Nanobody changes against a Bacteroidales riboflavin kinase

The binder covers a patch of riboflavin kinase from a Bacteroidales bacterium where strands, short helices and connecting loops meet, mixing hydrophobic side chains with polar groups and exposed backbone. All binding verdicts below come from predicted interfaces, so structures and outcomes alike are computed, not measured.

Target sequence: MIYPTFKGKVIEGNRIGRTLGFPTANIATSDSIPSNGVYIAKIALQDKFFYGLLSIGTRPTLDLKEMSIEVFIFDFMGDIYQQEMQVTPLHYIRNEITFNSLKELKTQLERDRDIARQWLKEFSLH

Starting nanobody: QVKLEESGGGLVQAGGSLRLSCAASERKFLSQNNAWFRQAPGAEREFVAVIFAGDGSTYYADSVKGRFTISRDNAKVTVYLQMNNLKREDTAVYFCAVVSLGFAALVGGDDDYWGQGTQVTVSS

Co-folded model of the target and the binder:
């Protein structure tokens, strides 16, 4: 499946993910985005390319029915608030799911990262 | 649907303490993640604290960490927010809510419930 690249601006970091070792960035965009779910993604930021996880979901009851877009960038450290990035979804991993504990969330994020890293190894060999 | 009723707000001097309560009409509330949000005049509603249904673990916004404590009394079907060392920046209407935890972020729960809110005013 081919997914178009979209641009977004980092509007806030996700503090919960940071405490689990998965610091994420919330992205605002007016571009077209793919369906809800968790994806492997390529990220262009500060004239460099990275890989990571992309989550697209519905914003909650907090005034919003808008899509929630979050990115976890592998092997990246730094404050990117208000910076722009380009995101290219590469591969769908799973549907959105919700969790009743931080432990469950961490376990799933570790699995997502492992799946993504394995897929990227296989992708680069082709 | 679960009805949420906040209480315990009021006027307090900076450095003081208040305890907010959120009473729920149904025990279903206890199987959901319970959170507090606040909204200052002219600002967007912001997250304060959450207690998770699965293991009772908690998470706090950086601005309140170390000063606020969320807790739950299952027998009373009530969630509390203990607010200590209050600052002028804490002045807001405080809302109790049901939330879900998604990809490292809080998202809407299946039942979009908010209480009516309780005013907290911190004076200088």
């Amino acid at each position: 499946m081919i997914y178009p690249t979209f641009k977004g601006k980092v509007i806030e970091g996700n503090r919960i993910g940071r405490t689990l070792g998965f610091p994420t960035a919330n992205i605002a965009t007016s571009d077209s985005i793919p369906s809800n779910g968790v994806y492997i993604a390529k990220i262009a930021l500060q004239d460099k390319f990275f890989y990571g996880l992309l989550s697209i979901g519905t914003r909650p009851t907090l005034d919003l029915k808008e899509m929630s877009i979050e990115v976890f960038i592998f092997d990246f450290m730094g404050d990117i608030y208000q910076q722009e990035m380009q995101v290219t979804p590469l591969h769908y991993i799973r549907n959105e799911i919700t969790f009743n504990s931080l432990k469950e969330l961490k376990t799933q994020l570790e699995r997502d990262r492992d799946i993504a890293r394995q897929w990227l190894k296989e992708f680069s060999l082709h | 649907q679960v009805k949420l009723e906040e209480s315990g707000g009021g006027l307090v001097q900076a450095g003081g303490s208040l305890r907010l309560s959120c009473a729920a009409s149904e025990r279903k509330f206890l199987s959901q993640n319970n959170a507090w949000f606040r909204q200052a005049p002219g600002a967007e509603r912001e997250f304060v604290a959450v207690i998770f249904a699965g293991d009772g673990s908690t998470y706090y916004a950086d601005s309140v960490k170390g000063r606020f404590t969320i807790s739950r009394d299952n027998a009373k079907v009530t969630v509390y927010l203990q607010m200590n060392n209050l600052k002028r920046e804490d002045t807001a209407v405080y809302f109790c809510a049901v939330v879900s935890l998604g990809f490292a972020a809080l998202v809407g729960g299946d039942d979009d419930y908010w209480g009516q809110g309780t005013q907290v005013t911190v004076s200088s």

Numbering runs sequentially along each chain, with no antibody scheme. At the start, the binder's CDR3 sets Phe103 against target Thr24, Val38, Leu53, Ser55, Glu70 and Leu109, and Leu101 against target Ile16, Phe99, Leu102 and Leu105. Its CDR2 lies along target residues 100 to 102 and reaches target Arg15 and Ile16. Every change is in the binder, and each trial is compared with the baseline, the best design up to that point.

1. F52S, G54N, Y59W and A105Y together rank far lower and are dropped. No reliable pose emerges, so only the old contacts can guide us. In CDR2, binder Phe52 rests on target Asn100, Ser101 and Leu102, and binder Gly54 makes a backbone hydrogen bond with that asparagine. Losing the ring could matter, as could crowding from the three larger replacements.

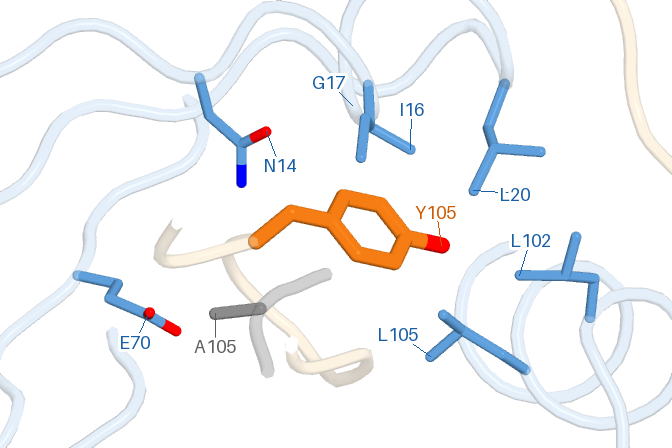
A105Y near target Asn14, Ile16 and Glu70, with the old side chain gray, the new one orange and target residues blue. These views use one predicted model apiece and draw its polar contacts as dashes; the text follows the consensus of the predictions, so the two can differ.

2. T58Y, L101Y and V107N bring a large predicted loss, and the starting design stays. Binder Thr58 and Val107 contribute little contact, whereas binder Leu101 sits among hydrophobic side chains and pairs its backbone with target Phe99. A longer, more polar tyrosine may fit badly there, though the model cannot place this variant with confidence.

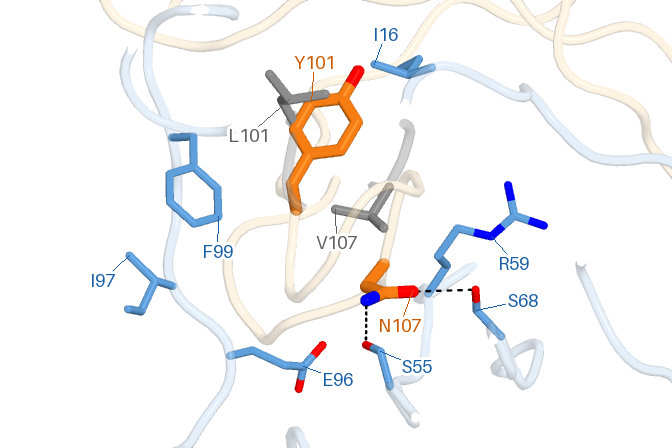
L101Y and V107N with target Ile16, Arg59, Glu96 and Phe99.

3. With S57T, S100D, F103I and G108D, the design is predicted to bind much more weakly and is set aside. The pose is uncertain. Isoleucine probably cannot cover the broad surface that binder Phe103 occupies, and the aspartate replacing binder Ser100 adds charge beside target Thr98, but neither effect is isolated.

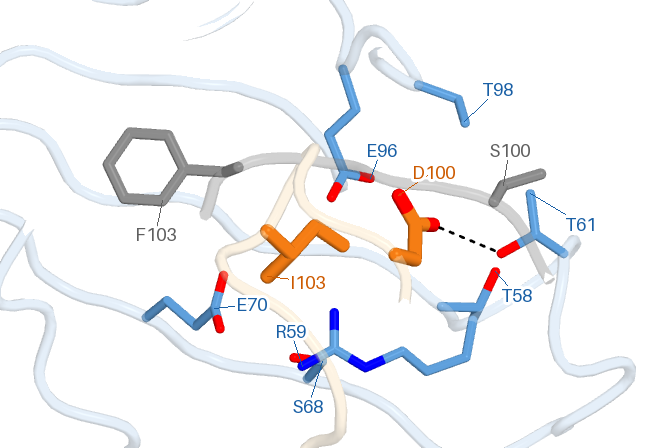
F103I and S100D with target Glu70, Glu96 and Thr98.

4. G102K, A104G and V107T, all in CDR3, give a predicted gain and become the baseline. Where glycine only brushed the target, binder Lys102 now lies against target Glu96, a good charge match. Binder Thr107 settles on target Arg59. Binder Gly104 gives up alanine's packing on target Thr24 and its backbone bond to target Asn14, perhaps letting the loop sit differently. A few contacts elsewhere disappear, and the credit belongs to the set.

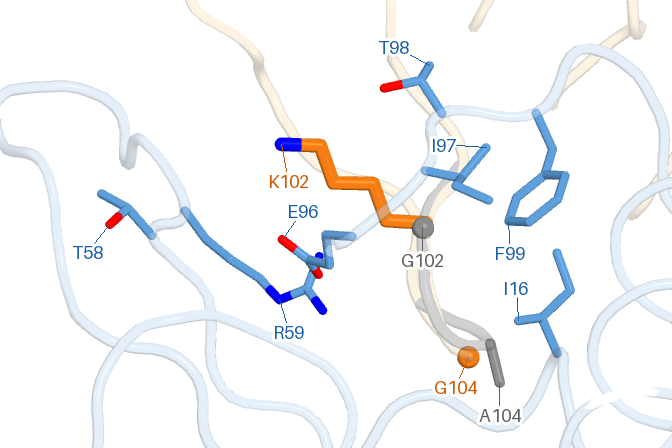
A104G and G102K with target Ile16, Glu96 and Phe99.

5. F52L with G108D is expected to hurt badly, so neither is kept. No trustworthy complex is modelled. Leucine offers less flat surface than binder Phe52 presents to target residues 100 to 102. Aspartate puts a charge where binder Gly108 just grazes target Pro60, and either change could be responsible.

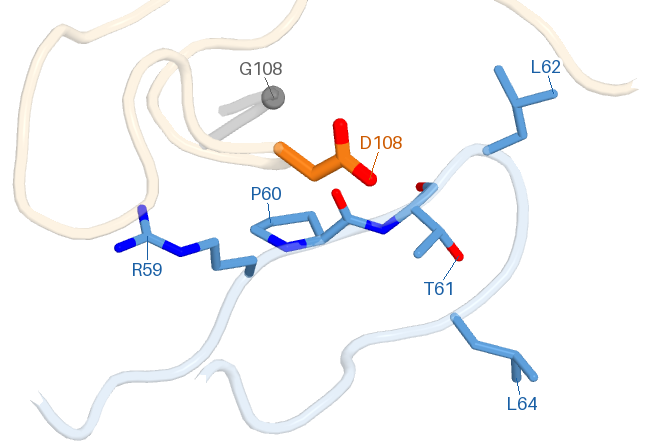
G108D laid onto the earlier design's pose, with target Arg59, Pro60 and Thr61.

6. G108A and D111V rank higher and are carried forward. Neither new CDR3 side chain touches the target consistently, so direct contacts don't explain the result. Elsewhere, the backbones of binder Gly104 and Ala105 gain hydrogen bonds to target Glu70, while binder Leu101 loses touch with target Leu102. The pair may act indirectly through the shape of the loop.

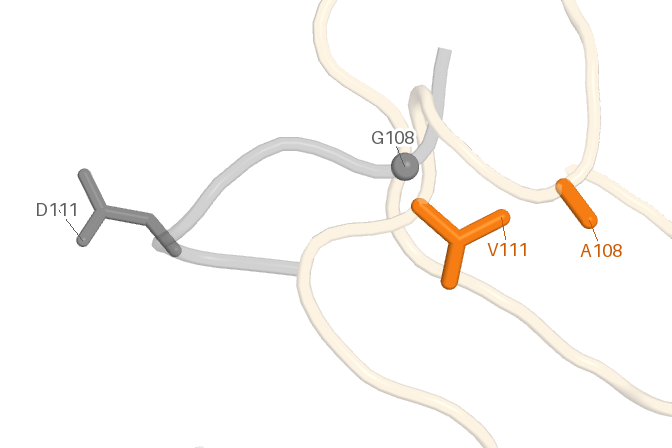
G108A and D111V, with the old binder laid onto the new pose and no target residue near enough to draw.

7. A105H and D110S leave the ranking about level, and the baseline stands. Binder Ala105 offered a backbone bond to target Glu70. Histidine spreads over that neighbourhood and hydrogen-bonds to target Thr24, Glu70 and the Gly13 backbone, while binder Ser110 hardly engages. However, the salt bridge that binder Lys102 has by now formed with target Glu96 is lost, which may cancel the benefit.

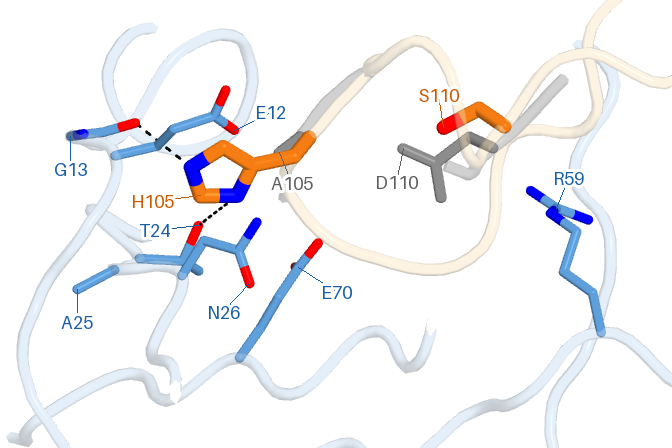
A105H and D110S with target Gly13, Thr24, Asn26 and Glu70.

8. Y59M plus S100Y is a predicted loss and is not kept. Methionine preserves the packing of binder Tyr59 on target Ile16 and Thr19 and adds target Arg15. Binder Tyr100 only skims target Thr98, as serine did. The contacts offer no clear reason for the drop.

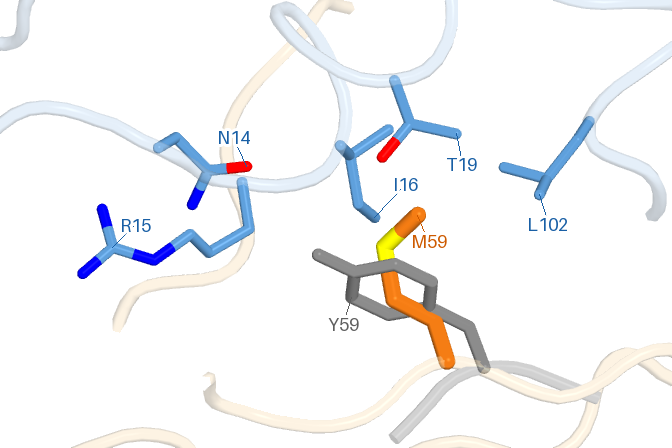
Y59M with target Arg15, Ile16 and Thr19.

9. A53W, K102G and G104A are predicted to destabilize the complex greatly and are discarded. There is no dependable pose to inspect. Two changes restore starting residues, removing the salt bridge to target Glu96 and adding a methyl where binder Gly104 now bonds to target Gly17 and Glu70. The third swaps binder Ala53, which lies against target Asn100, for a tryptophan that may simply be too big.

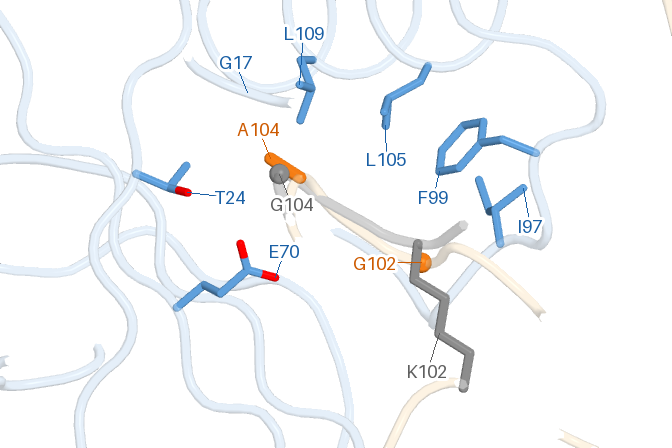
G104A and K102G with target Gly17, Thr24, Glu70 and Phe99.

10. D55S, G104V and L106A rank far below the baseline, which stays. Binder Asp55 has only a light contact to lose. Branched valine could crowd the close backbone approach of binder Gly104, and alanine trims the side chain with which binder Leu106 covers target Ile16. Both explanations are guesses, since the variant finds no convincing placement.

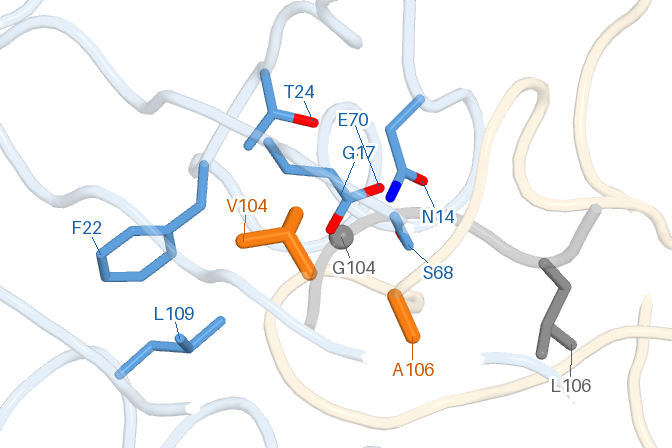
G104V and L106A with target Asn14, Gly17, Thr24 and Glu70.

11. For N33E, G54W and K102R the predicted loss is large, and none is retained. Binder Asn33 in CDR1 hydrogen-bonds to the backbone of target Phe99, a role glutamate may not fill. Tryptophan adds great bulk where binder Gly54 meets target Asn100. Arginine keeps the charge facing target Glu96, but without a settled pose we can't tell whether it substitutes for lysine.

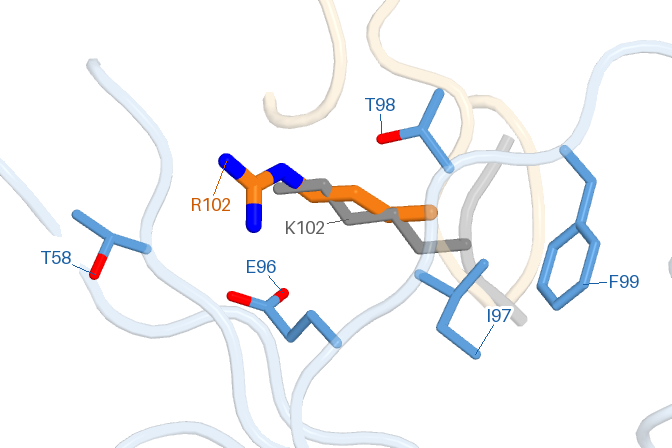
K102R laid onto the earlier design's pose, with target Glu96, Ile97 and Thr98.

12. S31D, F52Q, L101V and G104S are expected to hurt severely and go no further. Again the placement is unreliable. Binder Ser31 is peripheral, but the other changes remove the CDR2 ring, shorten the leucine that reaches target Phe99 and Leu105, and add a side chain near target Gly17. Several anchors may be disturbed at once.

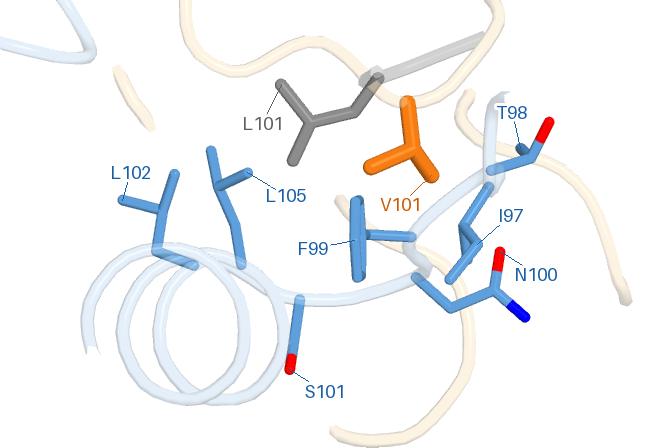
L101V laid onto the earlier design's pose, with target Phe99, Leu102 and Leu105.

13. Y59N, S100Y and T107R make no real difference to the ranking, so the baseline holds. Binder Asn59 still touches target Ile16 but lets go of target Thr19. Binder Tyr100 now rests on target Thr98, and binder Arg107 reaches target Ile11 and Asn26. These new contacts may offset the missing ring. Since S100Y also appears in trial 8, its effect seems either small or dependent on its companions.

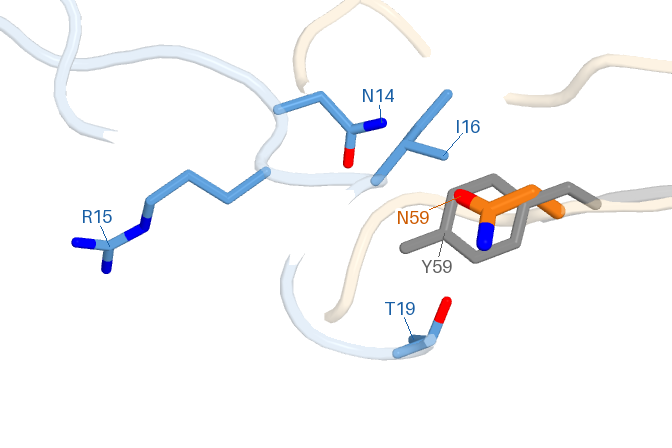
Y59N with target Arg15, Ile16 and Thr19.

14. A53S, A105S, L106I and A108L are predicted to bind more tightly and form the new baseline. Each serine adds a hydroxyl with little bulk: binder Ser53 hydrogen-bonds to target Asn100, and binder Ser105 to target Asn26 and Glu70 while keeping its backbone bond. Binder Ile106 takes over leucine's contacts, and binder Leu108 only brushes the surface. Binder Tyr59 also gains a bond to the target Asn14 backbone, and binder Asp112 a salt bridge with target Arg59. The richer polar network is a plausible cause, though no single change is isolated.

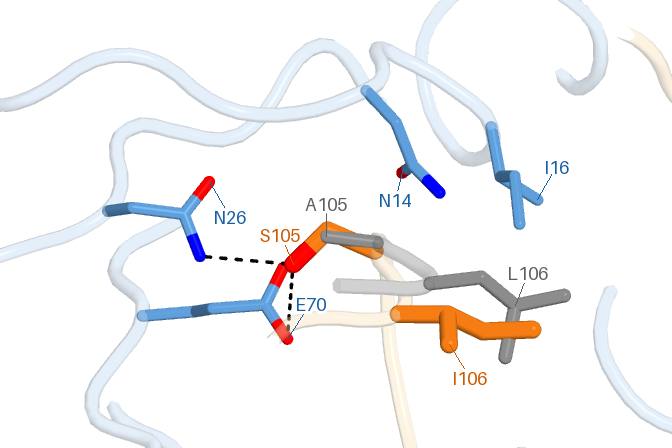
A105S and L106I with target Asn14, Ile16, Asn26 and Glu70.

15. K102N and G104Y rank far lower and are rejected. Binder Tyr104 does find room, packing on target Thr24, Glu70, Leu105 and Leu109, but loses glycine's backbone bond with target Ile16. Binder Asn102 cannot make the salt bridge to target Glu96. In CDR2, the bonds from binder Ser53 and Tyr59 to target Asn100 and Asn14 also go. Extra packing apparently fails to repay these polar losses.

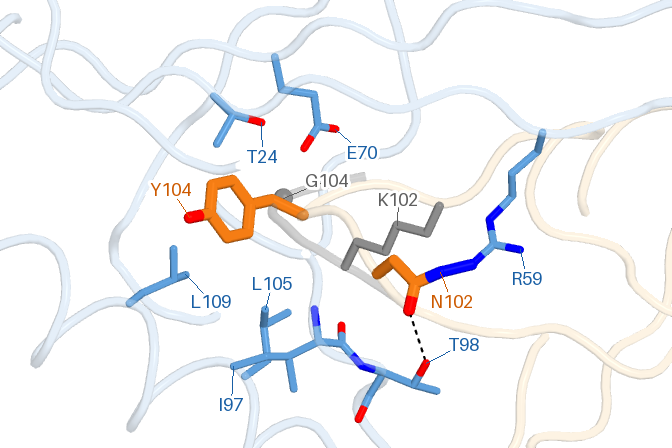
G104Y and K102N with target Thr24, Glu70, Leu105 and Leu109.

16. F52H, G54L, K102N and L108P are predicted to bind far more weakly, leaving the baseline in place. The complex cannot be modelled with any certainty. The set makes the ring against target Leu102 more polar, adds bulk beside target Asn100 and removes the charge facing target Glu96. Proline could also constrain CDR3.

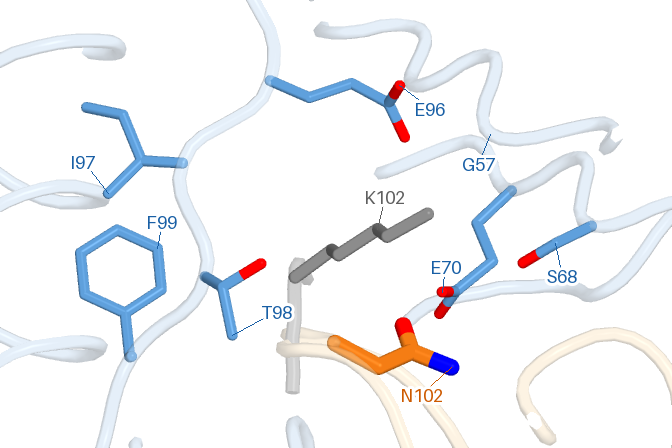
K102N laid onto the earlier design's pose, with target Glu96, Ile97 and Thr98.

17. F52L, I106T and V111W produce a large predicted loss and are not adopted. Binder Leu52 still meets target Ser101 and Leu102, and binder Thr106 still meets target Ile16. What disappears is the hold on target Asn14, previously shared by binder Phe47, Tyr59 and the backbone of Ile106. Binder Trp111 also lacks valine's backbone bond to target Arg59. The damage may therefore lie away from position 52.

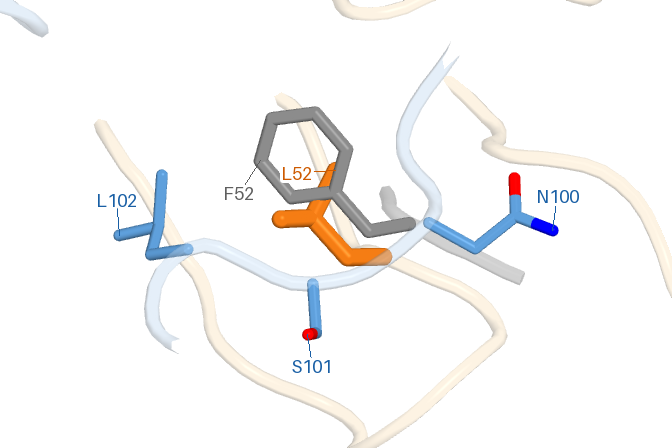
F52L with target Asn100, Ser101 and Leu102.

18. G54S and G104E are predicted to destabilize the complex strongly, and both are dropped. Binder Ser54 keeps its backbone bond to target Asn100 and adds another hydrogen bond, so it looks well accommodated. Binder Glu104 loses the backbone bond with target Gly17 and places a charge against target Phe22 and Leu109, near the acidic Glu70. Binder Phe103 loses target Thr24 and Leu53, and the binder Lys102 salt bridge breaks. Glutamate is thus the likelier culprit.

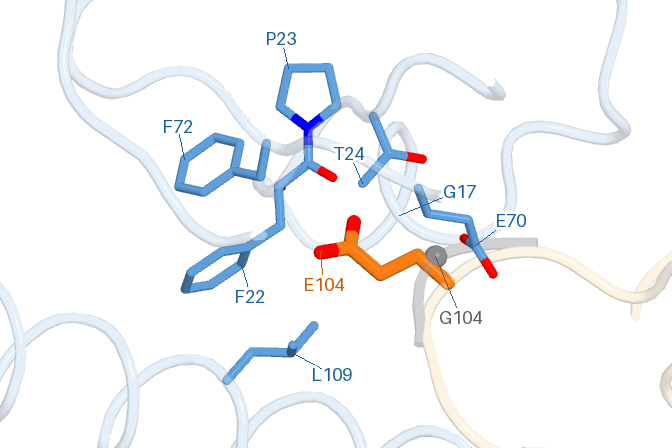
G104E with target Gly17, Phe22, Thr24, Glu70 and Leu109.

The best design overall comes from trial 14 and includes the changes from trials 4 and 6. It ranks far higher than the start, with a confidently predicted interface.

Final nanobody: QVKLEESGGGLVQAGGSLRLSCAASERKFLSQNNAWFRQAPGAEREFVAVIFSGDGSTYYADSVKGRFTISRDNAKVTVYLQMNNLKREDTAVYFCAVVSLKFGSITLGDVDYWGQGTQVTVSS

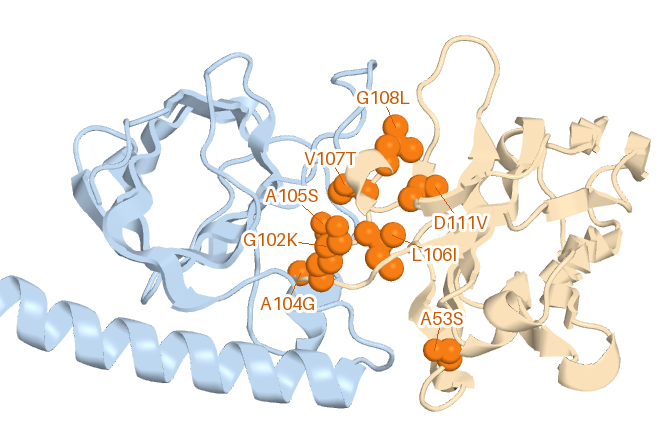
The whole final complex, with the target pale blue, the binder pale orange and side chains that differ from the start as orange spheres.

The predictions favor a CDR3 that combines hydrophobic anchors with close backbone contact. That means binder Leu101 against target Ile16, Phe99 and Leu105, binder Phe103 against target Thr24, Leu53 and Leu109, and leucine or isoleucine at binder 106 over target Ile16. Glycine is preferred at binder 104, where the backbone bonds to target Ile16, Gly17 and Glu70. Around this core, the models like binder Lys102 opposite target Glu96, a small hydrogen-bonding serine at binder 105 for target Asn26 and Glu70, and binder Asp112 opposite target Arg59.

Along target residues 99 to 102, the favored binder residues are Asn33, aromatic Phe52, and small Ser53 and Gly54. Binder Tyr59 helps hold the loop around target Asn14, although one variant ranks level without it.

The predictions argue against bulk or charge at binder 104, large side chains at binder 53 and 54, aspartate at binder 108, and replacing binder Phe52, Leu101, Lys102 or Phe103. Because changes always come in groups, each of these preferences is an inference. Added contacts alone are not expected to help when they cost existing hydrogen bonds or the salt bridge to target Glu96.